# Side-chain swaps in a nanobody against ApaG

The target is protein ApaG from Pseudomonadota.

Target sequence: MAQPRFDCSVRVQYLEDRSEPPDGPYAFSYTVTVRNTGDIAAQLVARHWIVTDAQGQVEEVRGLAVVGHQPLLAPGESFEYTSWTMIATPFGRMRGTFFCMTEDAHAFEAPVPEFALVSPGQLH

Starting nanobody, numbered sequentially rather than by an antibody scheme: QLQLVESGGGLVQAGGSLRLSCTASGSTYAMGWFRQGPGKEREFVAVIFVAGGGTYYVDSVKGRFTISRDNAKNTLYLQMNSLKSEDTAVYYCAALSKRNAHGLYWGKGTRVTVSS

This is the structural model for those sequences.
């Protein structure tokens, strides 16, 4: 039977020009690549992000689409987008879940494994 | 102010191993390693979040480097295995102090040279 699957990977970049150390915020862009590694076409419908700073403060972000898109991906296809976030500390971490729907209307989730948000810092 | 003292750098043959240490003078929320190679910008290597937040690495060192921490000694470690010439750099310890978590504190660095 059809086996839906999206695999996700993330690249992070610290945004020095949008950050205000040492009091914060510390801004980061993240570029997500979503690849359909399953055998059925499926649509990326919604996202849930959990962002945690080094002090343990948690912010959750939920929304439909990514950058105005709900892409439909055929098997082997990928979609890449960049967004950004900010935290109060130079280090933090982020994880998430994409909510997806196959073309024949079966829902599934694609997890985004936790990744670090790390400012490169400055020498004193 | 939080003080960080690195040690363990040196000259090593490619394929070899080194263990870096960094002792902190106070409590931290997170500690990590950065490095700066010749003619390059400082880059992230690894970070550990104290109290169960996990460990994270730059892709180029995954599977070769292991970050760890001894809570009793307040000491951060970086075990570096299968060293390559591109790992040559000054390695800096960095930390977020529990007393002031809005900025990083830095050690003076320890030099690692990997010869072929």
């Amino acid at each position: 039977m059809a086996q839906p699957r999206f695999d996700c990977s993330v690249r992070v970049q610290y945004l020095e020009d949008r950050s205000e150390p040492p009091d914060g915020p510390y801004a980061f862009s993240y570029t997500v690549t979503v690849r359909n590694t399953g055998d059925i076409a499926a649509q990326l419908v919604a996202r849930h992000w959990i962002v945690t700073d080094a002090q343990g403060q948690v912010e959750e972000v939920r929304g439909l689409a990514v950058v105005g898109h709900q892409p439909l991906l055929a098997p082997g296809e990928s979609f890449e987008y960049t967004s950004w976030t900010m935290i109060a500390t130079p280090f933090g971490r982020m994880r998430g879940t994409f909510f997806c729907m196959t073309e024949d209307a079966h829902a599934f989730e694609a997890p985004v494994p936790e990744f670090a948000l790390v400012s490169p810092g400055q020498l004193h | 102010q939080l003080q960080l003292v690195e040690s363990g750098g040196g000259l090593v043959q490619a394929g070899g191993s080194l263990r870096l240490s960094c002792t902190a003078s106070g409590s931290t929320y997170a500690m990590g390693w950065f490095r700066q190679g010749p003619g390059k910008e400082r880059e992230f290597v690894a970070v550990i979040f104290v109290a169960g937040g996990g460990t994270y690495y730059v892709d180029s060192v995954k599977g070769r480097f292991t970050i760890s921490r001894d809570n009793a000694k307040n000491t951060l470690y970086l075990q570096m295995n299968s060293l390559k010439s591109e790992d040559t750099a000054v390695y800096y310890c960095a930390a977020l102090s529990k007393r002031n978590a809005h900025g990083l504190y830095w050690g003076k660095g320890t030099r690692v040279t990997v010869s072929s």

Nothing here is measured in an experiment; the structures and the effects on binding are all computed predictions.

## Alanine 101 to threonine

What happens when the binder's Ala101, which rests against target Gln55, becomes threonine?

Predicted affinity falls, so the starting nanobody remains the reference, the best design so far. The variant cannot be placed on the target reliably, which leaves it only a guess that the branched side chain is too bulky here.

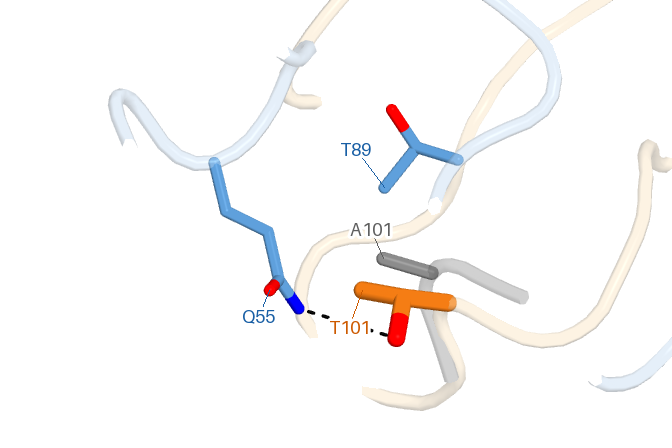
Alanine 101 to threonine, with the old side chain in gray, the new one in orange and target Gln55 and Thr89 in blue. Throughout, dashed lines are the polar contacts of just the one model drawn; some don't hold up in repeat predictions, and the text doesn't count them.

## Histidine 102 to lysine

The binder's His102 touches target Asp23 and hydrogen-bonds to the backbone of target Ala88, while its own backbone bonds to target Tyr26. How does lysine compare?

The swap is predicted to be neutral and is not kept. Lysine retains only the Asp23 contact, and binder Tyr92 leaves target Leu123. Its positive charge near the aspartate may offset those losses.

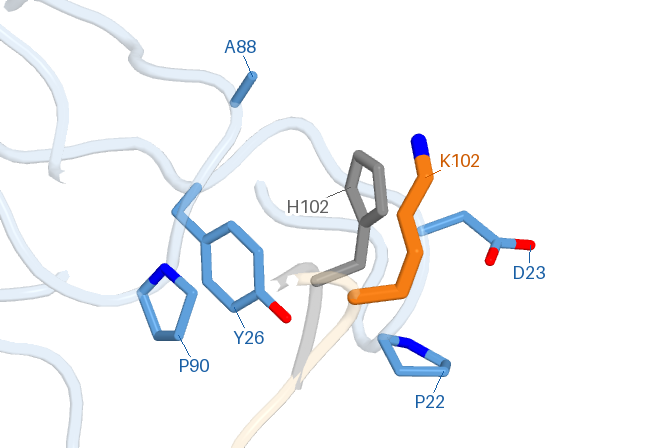
Histidine 102 to lysine, with target Asp23, Tyr26 and Ala88.

## Glycine 103 to arginine

What does arginine do in place of the binder's Gly103, which only grazes target Pro22, Tyr26 and Pro90?

It is predicted to stabilize the complex and joins the reference. Arg103 lies against Pro22, and binder His102 gains contact with target Ala88 and a hydrogen bond to the target's Asp23 backbone. A closer fit along this loop probably outweighs binder Ala30 and Tyr92 losing target Phe91 and Leu123, respectively.

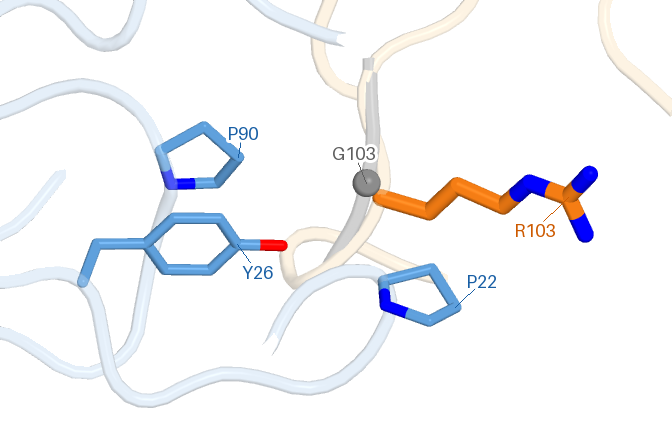
Glycine 103 to arginine, with target Pro22, Tyr26 and Pro90.

## Phenylalanine 49 to asparagine

The binder's Phe49 lies across target Ala54, Phe91, Gly92 and Arg93. What if it becomes asparagine?

The variant is predicted to bind far worse, and the reference stands. No dependable bound structure emerges, but a small polar amide presumably cannot cover the surface that the ring buries.

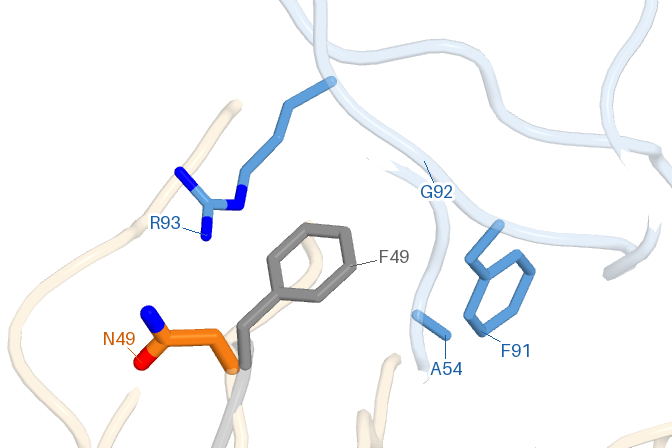
Phenylalanine 49 to asparagine, overlaid on the earlier design's pose, with target Ala54, Phe91, Gly92 and Arg93.

## Phenylalanine 49 to tryptophan

How does tryptophan fare in place of binder Phe49, on the same patch around target Phe91?

Predicted affinity falls sharply, so phenylalanine stays. The variant's placement is uncertain. Tryptophan is also aromatic, which suggests that the trouble lies in the size or shape of its double ring.

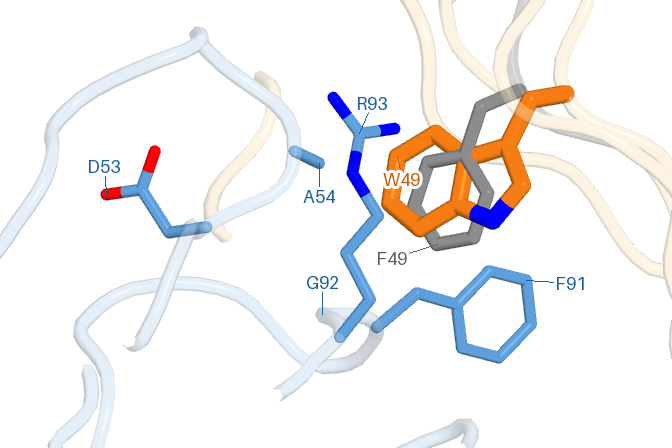
Phenylalanine 49 to tryptophan, with target Asp53, Ala54, Phe91, Gly92 and Arg93.

## Phenylalanine 49 to histidine

What if histidine takes the place of binder Phe49 against target Phe91 and its neighbours?

This swap is predicted to be strongly deleterious and is dropped. There are no trustworthy new contacts to inspect, though the smaller, more polar ring is plausibly a poor partner for a largely nonpolar surface.

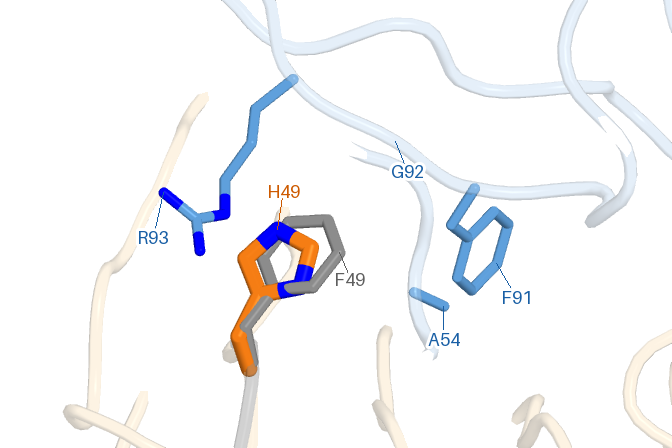
Phenylalanine 49 to histidine, overlaid on the earlier design's pose, with target Ala54, Phe91, Gly92 and Arg93.

## Glycine 52 to aspartate

The binder's Gly52 has no consistent contact with the target. What follows from making it aspartate?

Predicted affinity rises, and Asp52 is carried forward. It forms a salt bridge with target Arg93, while binder Arg103 gains another with target Asp23. The new carboxylate also sits near the negative charge of target Glu114, but attraction appears to outweigh repulsion.

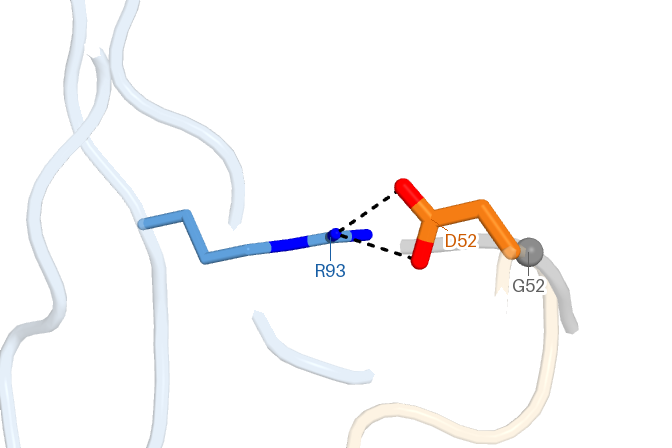
Glycine 52 to aspartate, with target Arg93.

## Phenylalanine 49 to isoleucine

In the current reference, binder Phe49 touches target Phe91, Gly92 and Arg93. How does isoleucine do there?

It is predicted to destabilize the complex greatly and is set aside. The model settles on no reliable arrangement. Hydrophobicity alone seems insufficient, perhaps because a branched chain lacks the ring's flat face and reach.

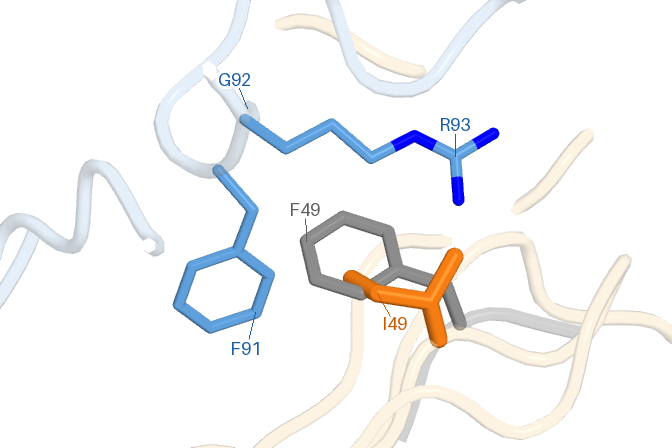
Phenylalanine 49 to isoleucine, with target Phe91, Gly92 and Arg93.

## Tyrosine 56 to leucine

The binder's Tyr56 contacts target Arg93, Glu114, Phe115 and Ala116, and hydrogen-bonds to Glu114. What does a swap to leucine bring?

The step is predicted to be beneficial and sets a new reference. Leu56 keeps the packing from Glu114 to Ala116, without the hydrogen bond or the Arg93 contact. Binder Phe44 gains target Ala116 and binder Trp106 gains target Pro120, although binder Arg103 loses target Pro22 and its salt bridge. The smaller side chain may let the nonpolar surfaces settle closer together.

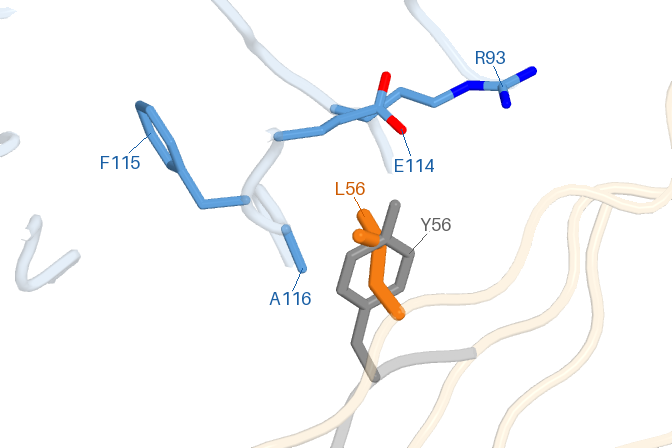
Tyrosine 56 to leucine, with target Arg93, Glu114, Phe115 and Ala116.

## Alanine 101 to threonine, alongside Leu56

With Arg103, Asp52 and Leu56 in the binder, its Ala101 still meets target Gln55. What does threonine do in this setting?

Predicted affinity falls steeply, and the reference keeps alanine. Thr101 makes no lasting target contact, though binder Tyr92 regains target Leu123 and binder Trp106 bonds to the target's Gln122 backbone. The contacts hardly explain so large a drop; the branched residue may disturb the binder's loop.

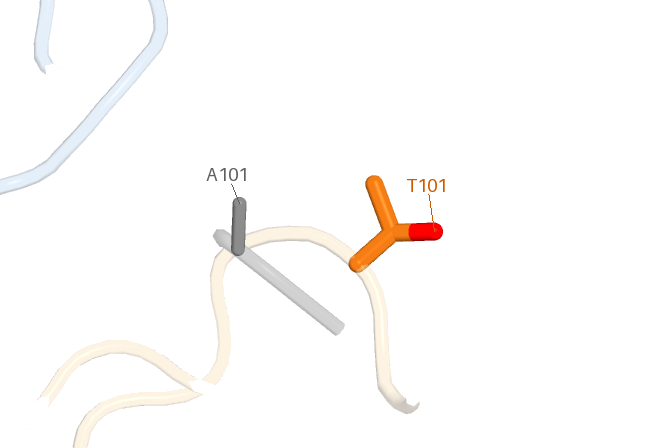
Alanine 101 to threonine, with the old binder overlaid on the new pose and no target residue near enough to draw.

## Leucine 104 to isoleucine

What comes of changing the binder's Leu104, which sits on target Pro90 and Phe91, to its isomer isoleucine?

The variant is predicted to bind better and becomes the reference. Ile104 holds both contacts and adds target Ser119. Binder Arg42 now hydrogen-bonds to the backbone of target Pro120 and Gly121, and binder Ala94 meets Phe91 as binder Val47 leaves it. Moving the branch point probably improves the fit of the surrounding surface.

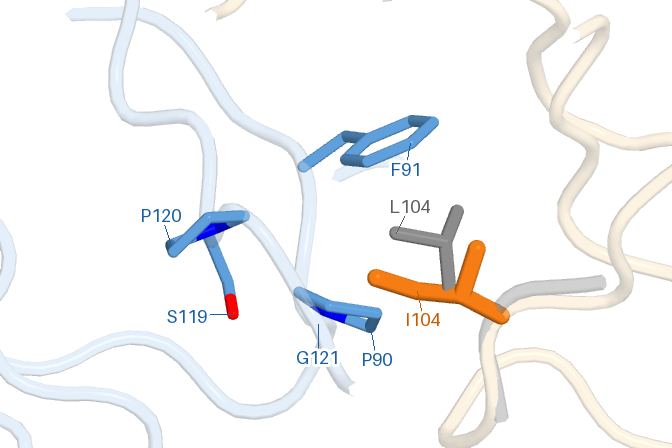
Leucine 104 to isoleucine, with target Pro90, Phe91, Ser119, Pro120 and Gly121.

## Alanine 101 to glycine

What if binder Ala101, next to target Gln55, gives up its methyl group to become glycine?

The swap is predicted to be deleterious, so alanine stays. Gly101 loses Gln55 and only brushes target Pro22 and Asp23. Among other shifts, binder Tyr29 and His102 reach target Thr89, but His102 loses its hydrogen bond to target Ala88. Lost packing and a more flexible loop could both contribute.

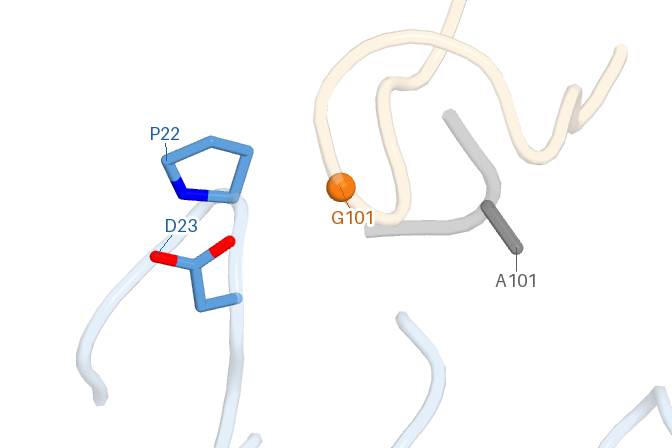
Alanine 101 to glycine, with the old binder overlaid on the new pose, beside target Pro22 and Asp23.

## Histidine 102 to lysine, alongside Ile104

Binder His102 now touches target Asp23 and Ala88, with hydrogen bonds to target Tyr26 and Ala88. How does lysine fare here?

Predicted affinity is about level, and the reference is unchanged. Lys102 gives up Ala88 but keeps the Asp23 contact and the backbone bond to Tyr26, adding a hydrogen bond to the Asp23 backbone. Binder Phe34 loses target Ser119. The gains and losses seem to cancel.

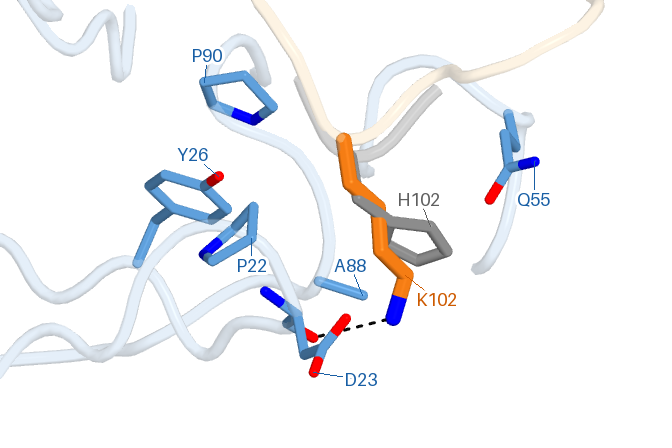
Histidine 102 to lysine, with target Asp23, Tyr26, Gln55 and Ala88.

## Tyrosine 29 to glutamine

What is the effect of glutamine in place of binder Tyr29, which leans on target Ala54 and Gln55?

This step is predicted to be neutral, and tyrosine remains. Gln29 touches only Gln55, and binder Arg42 loses its bond to target Gly121. An aromatic ring appears to matter little at this position.

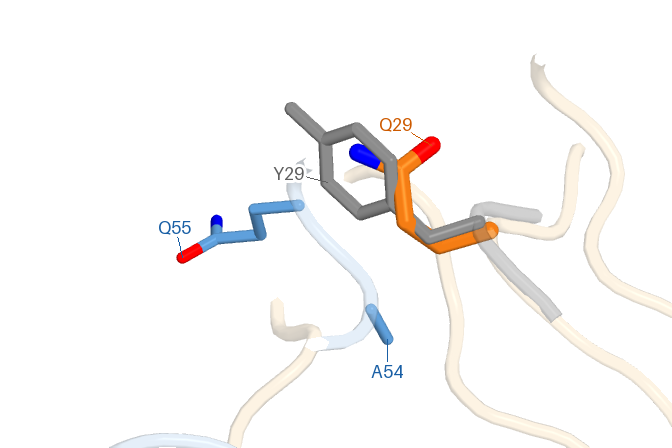
Tyrosine 29 to glutamine, with target Ala54 and Gln55.

## Leucine 56 to proline

The binder's Leu56 lies along target Glu114, Phe115 and Ala116. What happens with proline?

The swap is predicted to destabilize the complex severely and is discarded. Pro56 keeps Phe115 and Ala116 but loses Glu114, and binder Phe34 parts from target Ser119 and Pro120. Proline restricts the backbone and lacks an amide hydrogen, so it may distort this stretch of the nanobody.

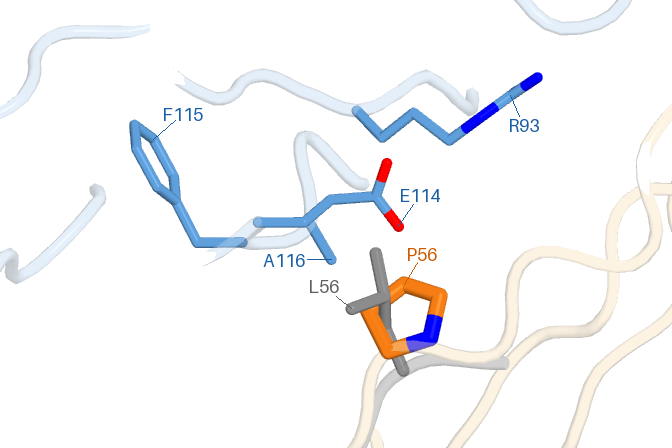
Leucine 56 to proline, with target Arg93, Glu114, Phe115 and Ala116.

## Phenylalanine 49 to tyrosine

Binder Phe49 covers target Ala54, Phe91, Gly92 and Arg93. What does the added hydroxyl of tyrosine change?

The variant is predicted to bind worse and is not adopted. Tyr49 keeps all those partners and even hydrogen-bonds to the Gly92 backbone, so the contacts do not account for the result. Stripping water from the hydroxyl may cost more than the bond returns.

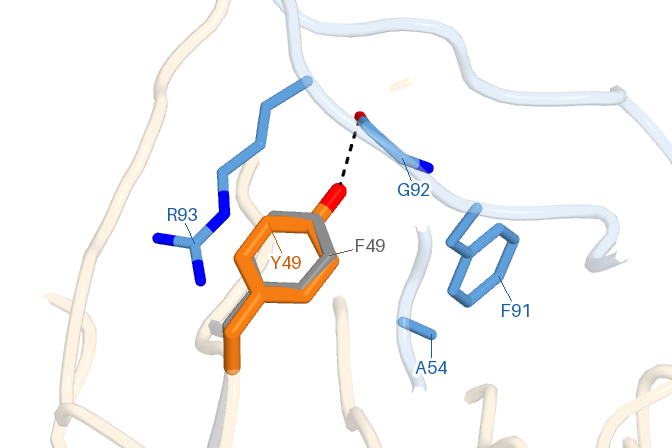
Phenylalanine 49 to tyrosine, with target Ala54, Phe91, Gly92 and Arg93.

## Phenylalanine 49 to leucine

How does leucine serve in place of binder Phe49, against target Ala54 and the strand from Phe91 to Arg93?

Predicted affinity falls a long way, leaving the reference as it is. Leu49 reaches only Arg93. Binder Ala30 and Val47 take over from Ala94 against target Phe91, and contacts with target Ser119 and Gly121 are lost elsewhere. Leucine probably cannot span the patch as the ring does.

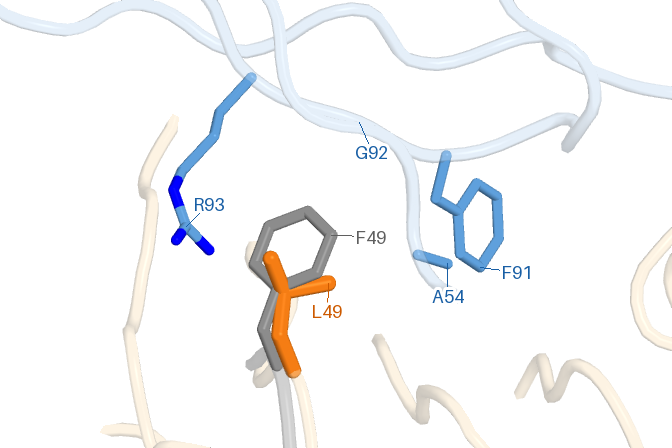
Phenylalanine 49 to leucine, with target Ala54, Phe91, Gly92 and Arg93.

## Leucine 96 to valine

What if the binder's Leu96, in contact with target Pro90 and Phe91, is shortened to valine?

Predicted binding is essentially unchanged, so leucine is retained. Val96 keeps both partners and adds target Ala54. Binder Ala30 and Val47 gain Phe91, while binder Arg42 loses its hydrogen bonds to the target backbone. The interface seems to adjust around the smaller residue at little net cost.

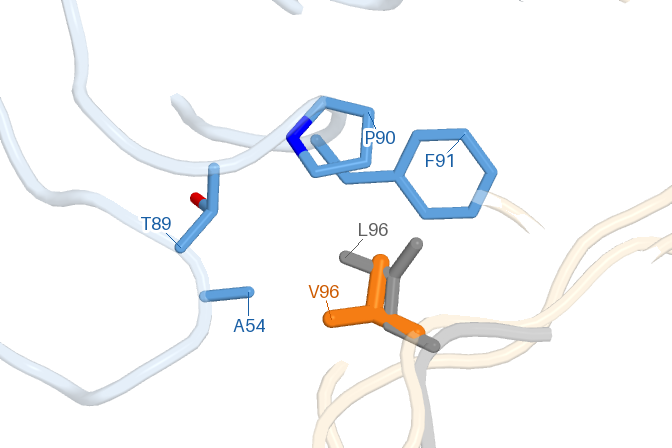
Leucine 96 to valine, with target Ala54, Thr89, Pro90 and Phe91.

## Tyrosine 29 to isoleucine

How does isoleucine compare with binder Tyr29 against target Ala54 and Gln55?

It is predicted to be neutral and is not carried forward. Ile29 touches both residues, which suggests that an aliphatic chain supplies this packing about as well as a ring.

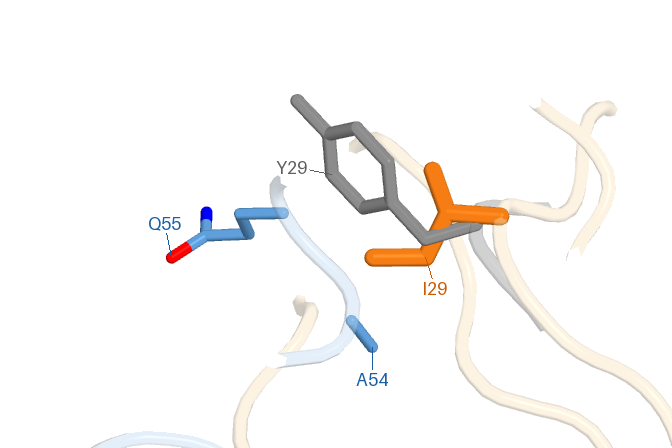
Tyrosine 29 to isoleucine, with target Ala54 and Gln55.

## The resulting design

Which variant comes out best overall?

It combines glycine 52 to aspartate, tyrosine 56 to leucine, glycine 103 to arginine and leucine 104 to isoleucine. It is predicted to bind far better than the starting nanobody, and its interface is modelled with confidence.

Final sequence: QLQLVESGGGLVQAGGSLRLSCTASGSTYAMGWFRQGPGKEREFVAVIFVADGGTLYVDSVKGRFTISRDNAKNTLYLQMNSLKSEDTAVYYCAALSKRNAHRIYWGKGTRVTVSS

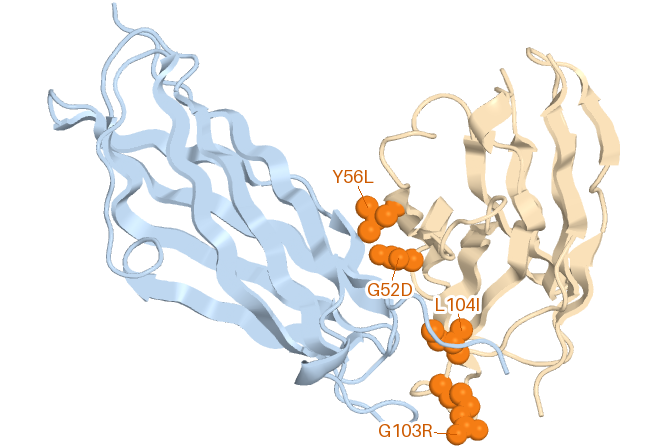
The whole final complex, with the target in pale blue, the binder in pale orange and the side chains that differ from the start as orange spheres.

## What does ApaG want from a binder?

The predictions favor closely fitted nonpolar packing around target Pro90 and Phe91. Binder position 49 does best with phenylalanine: tyrosine lowers predicted affinity, and asparagine, histidine, tryptophan, isoleucine and leucine lower it greatly. Isoleucine is preferred to leucine at binder position 104, while 96 accepts leucine or valine.

Along target Glu114 to Ala116, they favor leucine over tyrosine at binder position 56 and strongly disfavor proline. Binder Phe34, Arg42, Phe44, Tyr92 and Trp106 cover the target from Ala116 to Leu123, though no swap tests them. Aspartate is favored at binder position 52, where it pairs with target Arg93, as is arginine at 103, beside target Pro22.

Binder position 101 is best left as alanine, since both threonine and glycine are predicted to bind worse. There is more freedom at binder position 29, where tyrosine, glutamine and isoleucine fare alike, and at 102, where lysine matches histidine.